The target is a diguanylate cyclase domain-containing protein from Rhodococcus: MSSRPGVGDALVFLIVCPDTASVEEAITLATRITELQIGADSAGHELRFTASVGVAVAGPEETRETLIRRADAAMYHAKATGRGYAVAP

The starting binder is an antibody Fv, with VH and VL each numbered sequentially: VH: QVQLVQSGAEVKKPGSSVKVSCRASGGIFSKYSFSWVRQAPGQGLEWMGGIDLVLDTTHYAQKFQGRVTITADASTSTAYMELSSLRSEDTAVYYCARANTLDPDGQVFIGEPFDYWGQGTLVTVSS VL: AIRMTQSPSSVSASVGDRVTITCRASQSINSNLAWYQQKPGKAPKLLIYSASTLQSGVPSRFSGSGSGTDFTLTISSLQPEDFATYYCQQYLLFPLTFGPGTKVDIK

Predicted structure:
């Protein structure tokens, strides 16, 4: 997945966790990403970004493809609802 | 029909712990998140932390990290908050509050508004 | 953490008055804002969520507006039962945070 920023667009991120990662740690990372709202335009003026994050934690024997698809669906839902991030349980 | 009923008022000495319960009825207990919000006399509302029962995760405000433990018992539909190493500034009313963090599309959001609140539990810390 | 402020801290008003309370977040929260009413000795009650959506059972004299960082709660015609303290709250990010409250008193 790639992010495609533009005028009024949000940056998009997927967090996919192997079986050993906790959902709480993924949520902490997503929170820090969502808090990033500052940059600069070419003139040095403050430029604010929003981010939409989808999180999925791998289930037992889950394929890479389904894990990424679940994270992507969560990300699109967060973006559509203005919620910063969502978690596919 | 949704109701959150909390345990009764407590008087505690400094250095001790308190565990407040919040029994939920109405709805399916495991589909919600439960938070604890306190209010010192004459002060505003302060979120302490919460438990999301869909994700089975807990989160705490940094101020309370290490002193607060939030748990739930699905067999009794009861959430708990335990606060240790009590000080006089911990004197407050402690509320439990419910949020529906599970969206109809099956995604879980971090926060939602608190749609129902318990009646509050006064905890007084004095020698 | 996202800091929430409210203005004014208190207001004295008469029955029938239009009352406006403002809330500001330290960063954009989109529309992830709730308003609560609290009467002395009682638990808070949800009035508005998603910045502008009335909770079921809340009178239509209450309305909310705003997005991003600046939000307002309006009571179009104040009633005797509306004298209370009003809190805004963001629910975009942990830790969840409340504004300091605005007390609405009888003039």
């Amino acid at each position: 997945m790639s992010s495609r920023p533009g005028v009024g667009d949000a940056l998009v991120f997927l967090i996919v966790c192997p079986d050993t990662a906790s959902v709480e740690e993924a949520i902490t990372l997503a929170t820090r990403i969502t808090e990033l709202q500052i940059g600069a335009d070419s003139a040095g003026h403050e430029l604010r970004f929003t981010a939409s994050v989808g999180v999925a934690v791998a289930g037992p024997e889950e394929t890479r493809e389904t894990l990424i698809r679940r994270a992507d669906a969560a990300m699109y839902h967060a973006k559509a609802t203005g919620r910063g991030y969502a978690v596919a349980p | 029909q949704v109701q959150l009923v909390q345990s009764g008022a407590e008087v505690k000495k400094p250095g001790s712990s308190v565990k407040v319960s919040c029994r939920a009825s109405g709805g399916i207990f495991s589909k919600y998140s439960f938070s604890w919000v306190r209010q010192a006399p004459g002060q505003g509302l302060e979120w302490m932390g919460g438990i999301d029962l869909v994700l089975d995760t807990t989160h705490y405000a940094q101020k309370f990290q290490g002193r607060v433990t939030i748990t739930a018992d699905a067999s009794t539909s009861t959430a708990y908050m335990e606060l240790s190493s009590l000080r006089s500034e911990d004197t407050a009313v402690y509320y439990c509050a419910r949020a529906n963090t599970l969206d109809p599309d099956g995604q879980v959001f971090i926060g939602e508004p608190f749609d129902y609140w318990g009646q509050g539990t006064l905890v007084t810390v004095s020698s | 953490a996202i800091r929430m402020t409210q203005s004014p801290s208190s207001v004295s008003a008469s029955v029938g008055d239009r009352v406006t309370i403002t809330c500001r977040a330290s960063q954009s929260i989109n529309s992830n804002l709730a308003w609560y009413q609290q009467k002395p000795g009682k638990a808070p009650k949800l009035l508005i969520y998603s910045a502008s959506t009335l909770q079921s059972g809340v009178p239509s004299r209450f309305s909310g507006s705003g997005s991003g960082t600046d939000f307002t709660l309006t009571i179009s015609s104040l009633q005797p039962e509306d004298f209370a303290t009003y809190y805004c709250q963001q629910y975009l990010l942990f830790p969840l945070t409340f504004g300091p409250g605005t007390k609405v008193d009888i003039k």

All structures and outcomes here are computed predictions, and none has been measured in an experiment.

VH Leu55 rests against target Val87 and Pro89, and VH Thr57, also in CDR-H2, against target Val23 and Glu24. Were the binder to carry VH Leu55Gln + Thr57Ser, how would it fare relative to the starting design?

Prediction: Likely worse, so the starting design remains the baseline, the best design so far. The variant cannot be placed reliably on the target. Both edits reduce nonpolar surface next to largely nonpolar target residues, which may be the cost, though their effects cannot be separated.

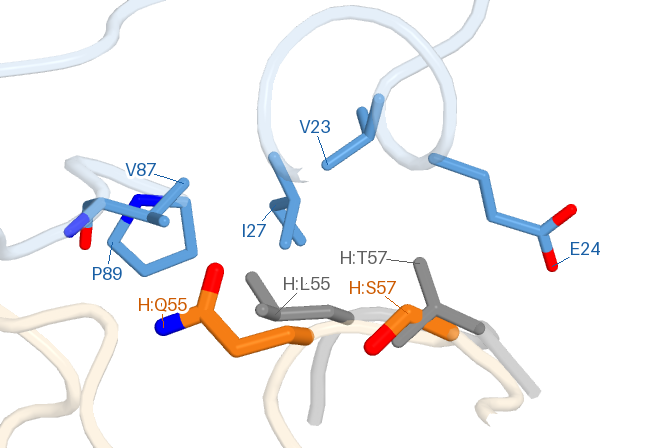
VH Leu55Gln + Thr57Ser laid onto the earlier pose, with old side chains gray, new ones orange, and target Val23, Glu24, Ile27, Val87 and Pro89 blue. Here and below, any dashes link polar atoms that lie close in one sampled model; the description keeps to bonds found in a majority of the models.

In CDR-L1, the backbone of VL Ser28 hydrogen-bonds to target Gln37. Compared with the baseline, does the VL Ser28Pro version have improved binding?

Prediction: No, modelled binding is on a par, and the edit is not kept. Proline gives up the hydrogen bond and touches target Arg48, while VH Ile110 loses contact with target Ile27. The gain may offset the losses, or these contacts may matter little.

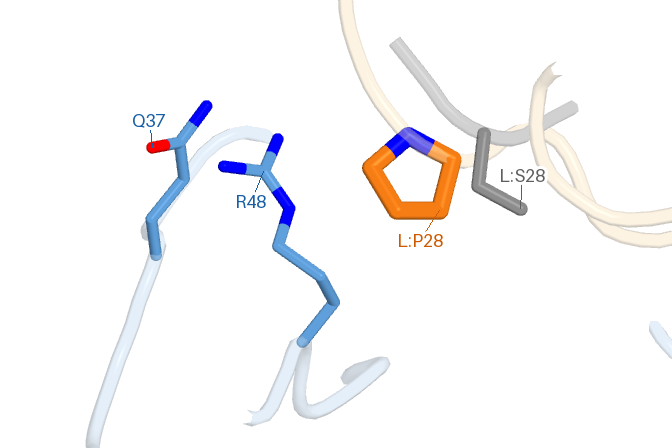
VL Ser28Pro with target Gln37 and Arg48.

VL Leu93, in CDR-L3, lies against Thr31, Thr34 and Glu35 on a target helix and Tyr85 on a target strand. Would the binder bind better or worse after VL Leu93Ile?

Prediction: Better, and this variant becomes the baseline. Isoleucine keeps the helix contacts and lets go of Tyr85. New hydrogen bonds join target Glu35 to VL Ala1 and Gln27, and VL Leu92 reaches target Thr34. A side chain that is just as hydrophobic but branches nearer the backbone may let VL settle more closely against the helix.

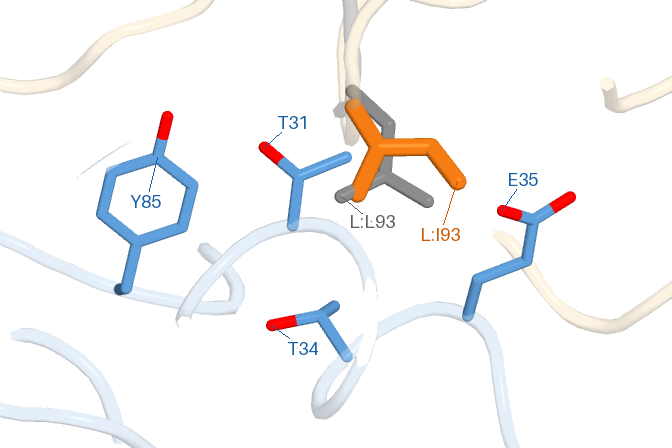
VL Leu93Ile with target Thr31, Thr34, Glu35 and Tyr85.

VL Asn30 touches target Gly82 and hydrogen-bonds to its backbone, while VL Leu92 contacts target Thr34 and Arg83. Relative to the baseline, would VL Asn30His + Leu92Ser be expected to raise or lower binding?

Prediction: Lower it sharply, most likely, and no dependable binding pose emerges. Histidine may not reproduce asparagine's bond to the target loop, and serine is probably too small to fill leucine's place. Either edit or both could be responsible.

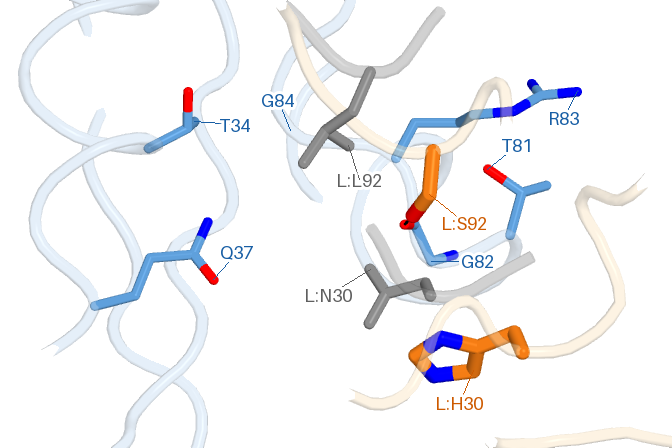
VL Asn30His + Leu92Ser with target Thr34, Gly82, Arg83 and nearby residues.

VH Thr57 sits against target Val23, Glu24 and Ile27. In CDR-H3, VH Val108 makes a backbone-to-backbone hydrogen bond with target Val87 and touches Pro89. How would a binder carrying VH Thr57Tyr + Val108Phe fare against the baseline?

Prediction: Likely far worse, with its position on the target left uncertain. Both edits replace a compact, branched side chain with an aromatic ring, so crowding is plausible at either site.

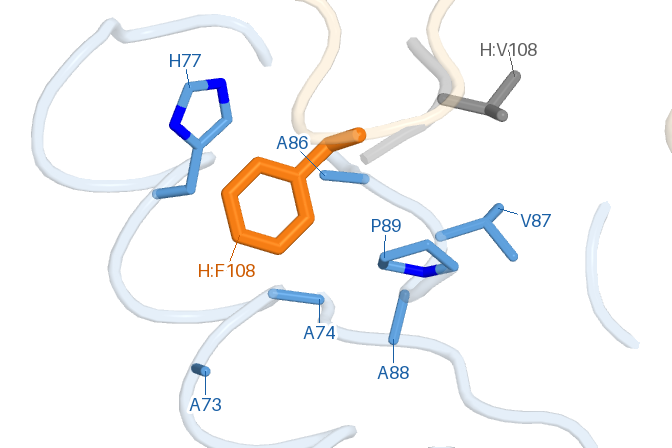
VH Val108Phe with target His77, Ala86, Val87, Pro89 and nearby residues.

VL Ile93 meets the target helix at Thr31, Thr34 and Glu35. Does the VL Ile93Gln version improve on the baseline's binding?

Prediction: No, computed binding declines steeply, and the complex has no trustworthy arrangement. The methyl groups of the target threonines probably suit a hydrophobic partner, whereas a flexible amide would have to shed water without assurance of a hydrogen bond in return.

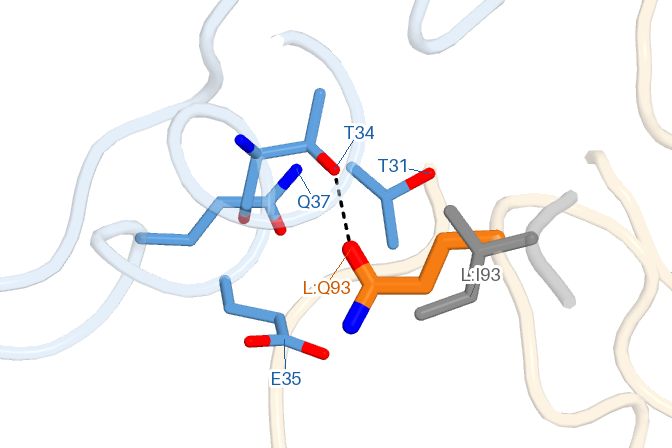
VL Ile93Gln with target Thr31, Thr34, Glu35 and Gln37.

With VL Ile93 still against target Thr31, Thr34 and Glu35, would the binder bind better or worse after VL Ile93Thr?

Prediction: Worse, apparently. Threonine hydrogen-bonds to target Thr34 but loses isoleucine's packing. The bond from VL Ala1 to target Glu35 also goes, and VL Leu92 trades target Thr34 for Gly84. Since threonine branches as isoleucine does, branching alone seems insufficient without hydrophobic bulk.

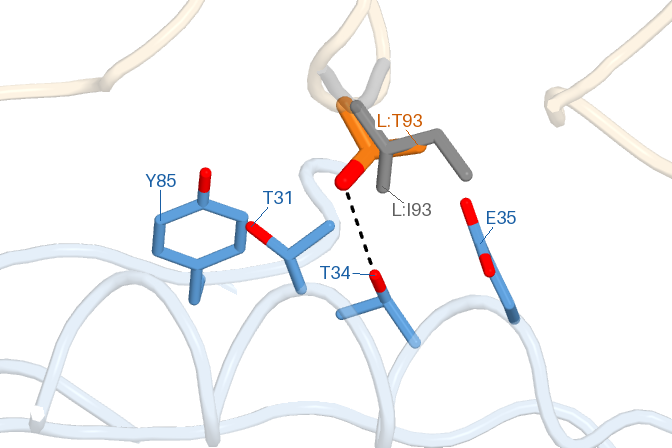
VL Ile93Thr with target Thr31, Thr34, Glu35 and Tyr85.

VH Gly106, in CDR-H3, only grazes target Val87 and Pro89. Would VH Gly106Ser be expected to raise or lower binding relative to the baseline?

Prediction: Lower it greatly, most likely, and the variant finds no convincing pose. Such faint contacts do not explain the loss. Glycine permits backbone angles that other residues resist, and the loop may need them to present its neighbouring residues to the target.

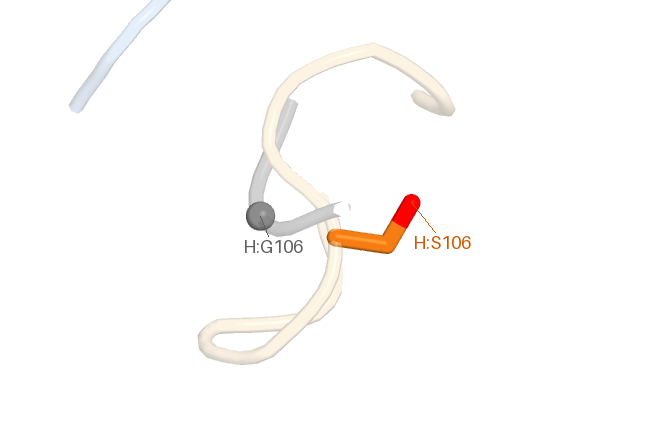
VH Gly106Ser laid onto the earlier pose, with no target residue close enough to be drawn.

VH His59, in CDR-H2, leans on target Ile27. Were the binder to carry VH His59Asn, how would it compare with the baseline?

Prediction: Likely on par, so histidine stays. The smaller asparagine scarcely reaches Ile27, which suggests that this particular contact contributes little.

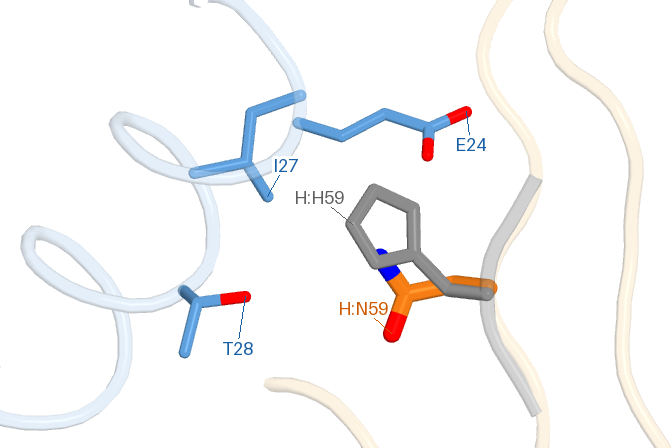
VH His59Asn with target Glu24, Ile27 and Thr28.

VH Glu112, in CDR-H3, forms a salt bridge with Arg83 in a target loop. Compared with the baseline, does the VH Glu112Ser version have improved binding?

Prediction: Yes, modelled binding improves greatly, and this is the new baseline. Serine hydrogen-bonds to Arg83, the VH Gly111 backbone gains a bond to the same arginine, and VH Phe109 adds contacts with target Ala78 and Tyr85. VH Gln107 parts from target Ala88, and VL Phe94 from target Ile27. The short, neutral side chain may let the loop seat more closely while avoiding the cost of stripping water from a charge.

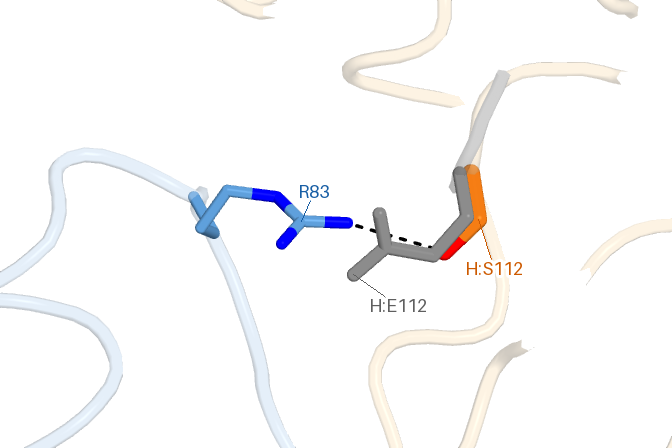
VH Glu112Ser with target Arg83.

VH Val108 pairs its backbone with that of target Val87 and also contacts Pro89. Would the binder bind better or worse than the baseline after VH Val108Ile?

Prediction: Worse, apparently. The backbone bond survives, but isoleucine rests on Val87 instead of Pro89, and VH Leu55 loses Pro89 as well. Even one extra carbon seems enough to disturb the fit along this strand.

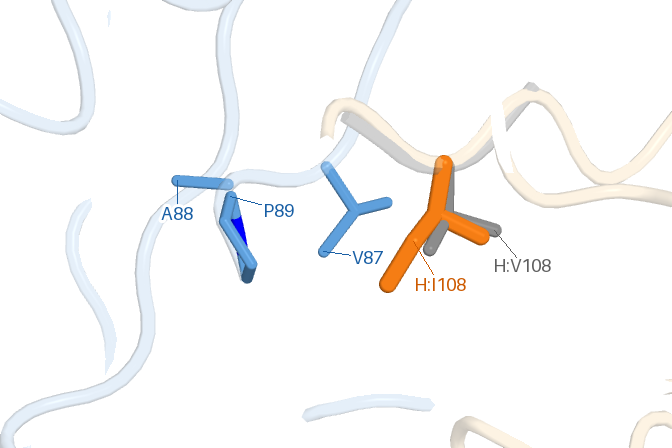
VH Val108Ile with target Val87, Ala88 and Pro89.

VH Asp103, in CDR-H3, hydrogen-bonds to His77 on a target helix. Relative to the baseline, would VH Asp103His be expected to raise or lower binding?

Prediction: Lower it by a wide margin, most likely, leaving no reliable picture of the complex. A small carboxylate is a natural partner for the target histidine. A bulkier ring may spoil that pairing or alter the shape of the binder's loop.

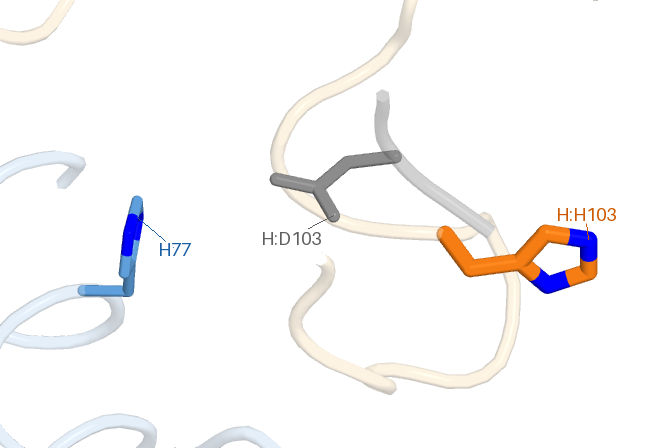
VH Asp103His with target His77.

The VH Gly111 backbone bonds to target Arg83, and VL Ile93 covers target Thr31, Thr34 and Glu35. How would a binder carrying VH Gly111Phe + VL Ile93Val fare against the baseline?

Prediction: Likely far worse. Phenylalanine keeps the backbone bond and reaches target Tyr85, and VH His59 picks up target Glu24. However, valine no longer touches Thr31, and VH Phe109 loses target Ala78. Strain in CDR-H3, thinner packing against the helix, or both could outweigh the added contacts.

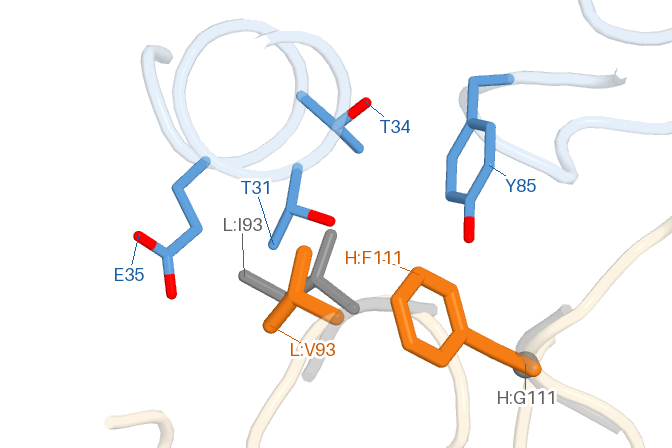
VH Gly111Phe + VL Ile93Val with target Thr31, Thr34, Glu35 and Tyr85.

VH Ile110 nestles against target Ile27 and Tyr85, and the VL Ser28 backbone bonds to target Gln37. Does the VH Ile110Phe + VL Ser28Asp version improve on the baseline's binding?

Prediction: No, computed binding falls a long way, and the binder's placement becomes uncertain. The earlier tolerance of proline at VL 28 hints that the large ring at VH 110 is the problem, but the new negative charge cannot be ruled out.

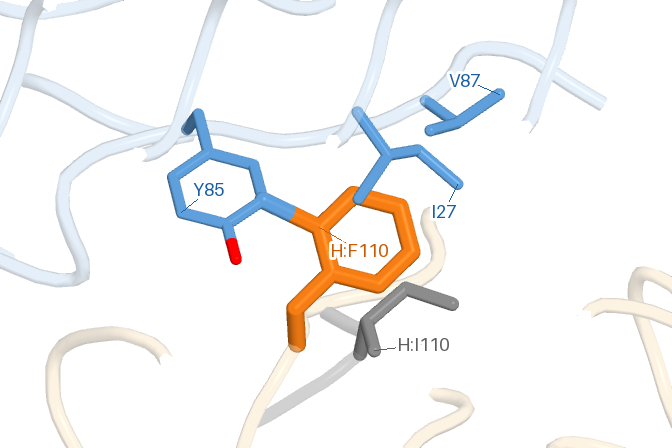
VH Ile110Phe with target Ile27, Tyr85 and Val87.

VH Phe109, in CDR-H3, sits among target His77, Ala78, Arg83, Tyr85 and Ala86. Would the binder bind better or worse than the baseline after VH Phe109Met?

Prediction: Worse, apparently. Methionine retains His77, Arg83 and Ala86 but loses Ala78 and Tyr85. Gains elsewhere, including VH Val54 against target Pro89 and VL Tyr91 against target Arg83, do not compensate. A rigid, flat ring probably suits this junction of helix, loop and strand better than a flexible chain.

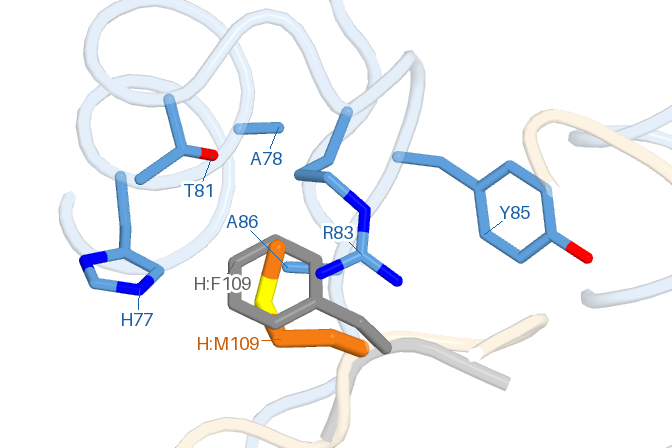
VH Phe109Met with target His77, Ala78, Thr81, Arg83, Tyr85 and Ala86.

In the current baseline, VH Gly106 just brushes target Pro89. Would VH Gly106Gln be expected to raise or lower binding?

Prediction: Lower it greatly, most likely. Glutamine itself only skims target Val87 and Pro89. Elsewhere, VH Phe109 loses target Ala78, while contacts with target Glu24 and His77 are added. These shifts hardly account for so large a drop, and as with serine, the loop's need for a glycine backbone is the likelier cause.

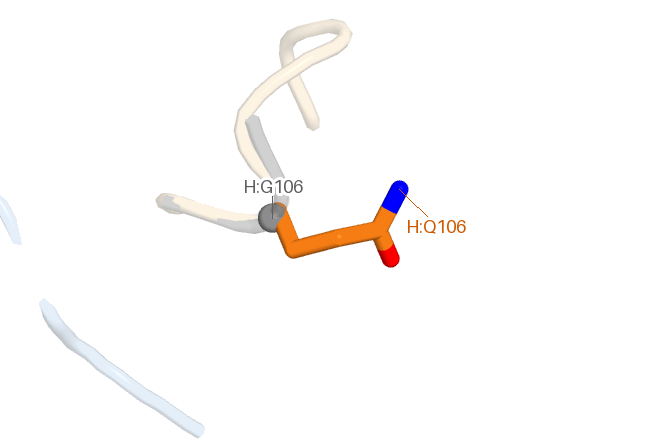
VH Gly106Gln, with no target residue near enough to be drawn.

VH Phe109 contacts target His77, Ala78, Arg83, Tyr85 and Ala86, and its neighbour VH Ile110 contacts target Ile27 and Tyr85. Were the binder to carry VH Phe109Tyr + Ile110Pro, how would it fare relative to the baseline?

Prediction: Likely better, and both edits join the baseline. Tyrosine keeps only Arg83 and Ala86, while proline lies against target Tyr85 and Val87. VH His59 now touches target Glu24 and bonds to its backbone, and VL Phe94 regains target Ile27, though VH Leu55 loses target Pro89. Proline may stiffen the loop in a useful shape while tyrosine preserves the aromatic ring, but neither edit can be credited alone.

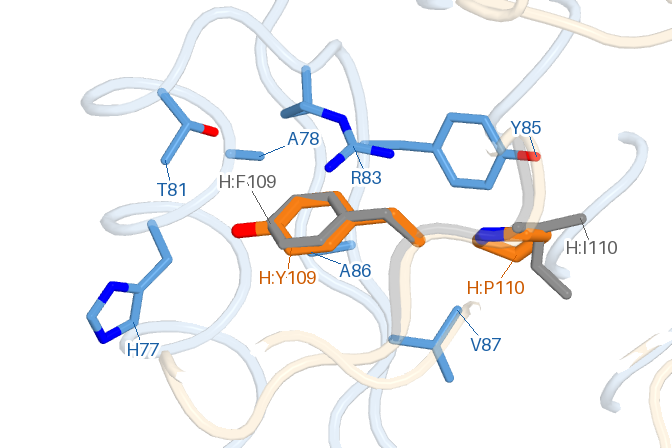
VH Phe109Tyr + Ile110Pro with target His77, Arg83, Tyr85, Ala86, Val87 and nearby residues.

VL Leu92, in CDR-L3, spans target Thr34 and Arg83. Compared with the baseline, does the VL Leu92Met version have improved binding?

Prediction: No, modelled binding is on a par, and leucine stays. Methionine holds Thr34 but not Arg83, suggesting that another hydrophobic side chain of similar size serves about as well.

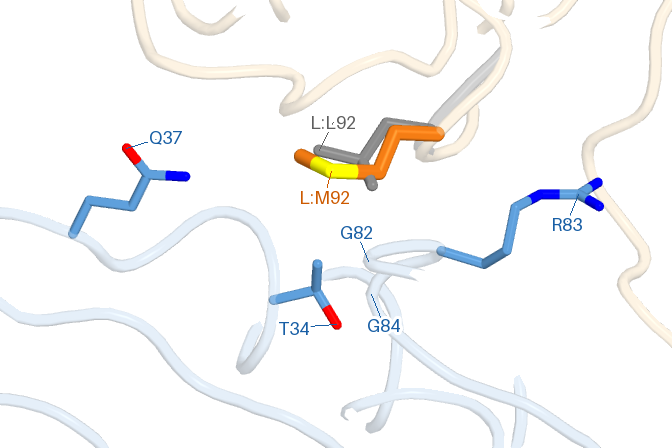
VL Leu92Met with target Thr34, Gln37, Gly82, Arg83 and Gly84.

The best design overall carries VL Leu93Ile and VH Phe109Tyr + Ile110Pro + Glu112Ser. Its interface is modelled with confidence, and it is predicted to bind far better than the start.

Its sequence is: VH: QVQLVQSGAEVKKPGSSVKVSCRASGGIFSKYSFSWVRQAPGQGLEWMGGIDLVLDTTHYAQKFQGRVTITADASTSTAYMELSSLRSEDTAVYYCARANTLDPDGQVYPGSPFDYWGQGTLVTVSS VL: AIRMTQSPSSVSASVGDRVTITCRASQSINSNLAWYQQKPGKAPKLLIYSASTLQSGVPSRFSGSGSGTDFTLTISSLQPEDFATYYCQQYLIFPLTFGPGTKVDIK

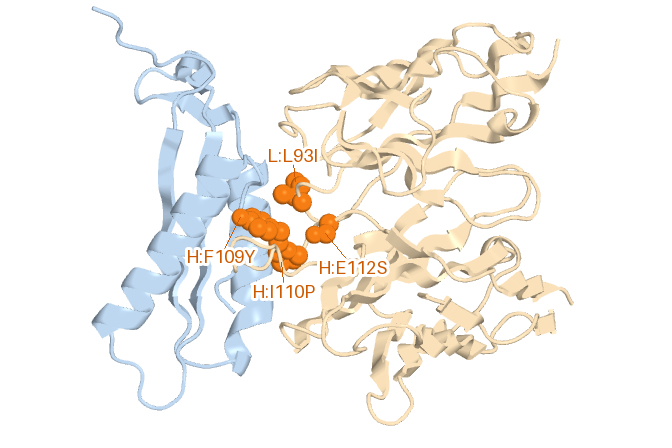
The whole final complex, with the target pale blue, the binder pale orange and the side chains that differ from the start as orange spheres.

What does this target want from a binder?

The predictions favor a CDR-H3 that fits closely along the target from Arg83 to Pro89. That means glycine at VH 106, a compact valine at VH 108 with its backbone paired to target Val87, and an aromatic ring at VH 109, best as tyrosine together with proline at VH 110. At VH 112, a small, neutral hydrogen-bonding partner for target Arg83 is strongly favored over the glutamate salt bridge. Aspartate is preferred to histidine at VH 103, although its bond to target His77 is not evident in the final model.

On the VL side, they favor a branched hydrophobic side chain at position 93, with isoleucine the best of those tried against target Thr31, Thr34 and Glu35, and leucine or methionine at position 92. VL Asn30 and Asn32 hydrogen-bond to the target's Gly82 loop, while VH Leu55 and Thr57 add packing at target Val87 and around Glu24, though no trial isolates these residues. VL 28 and VH 59 each tolerate the substitution tried alone there.

The predictions argue against polar side chains at VL 93, replacing glycine at VH 106, extra bulk at VH 108 and losing the ring at VH 109. New aromatic rings at VH 57, 110 and 111 also look risky, though that evidence comes only from paired edits.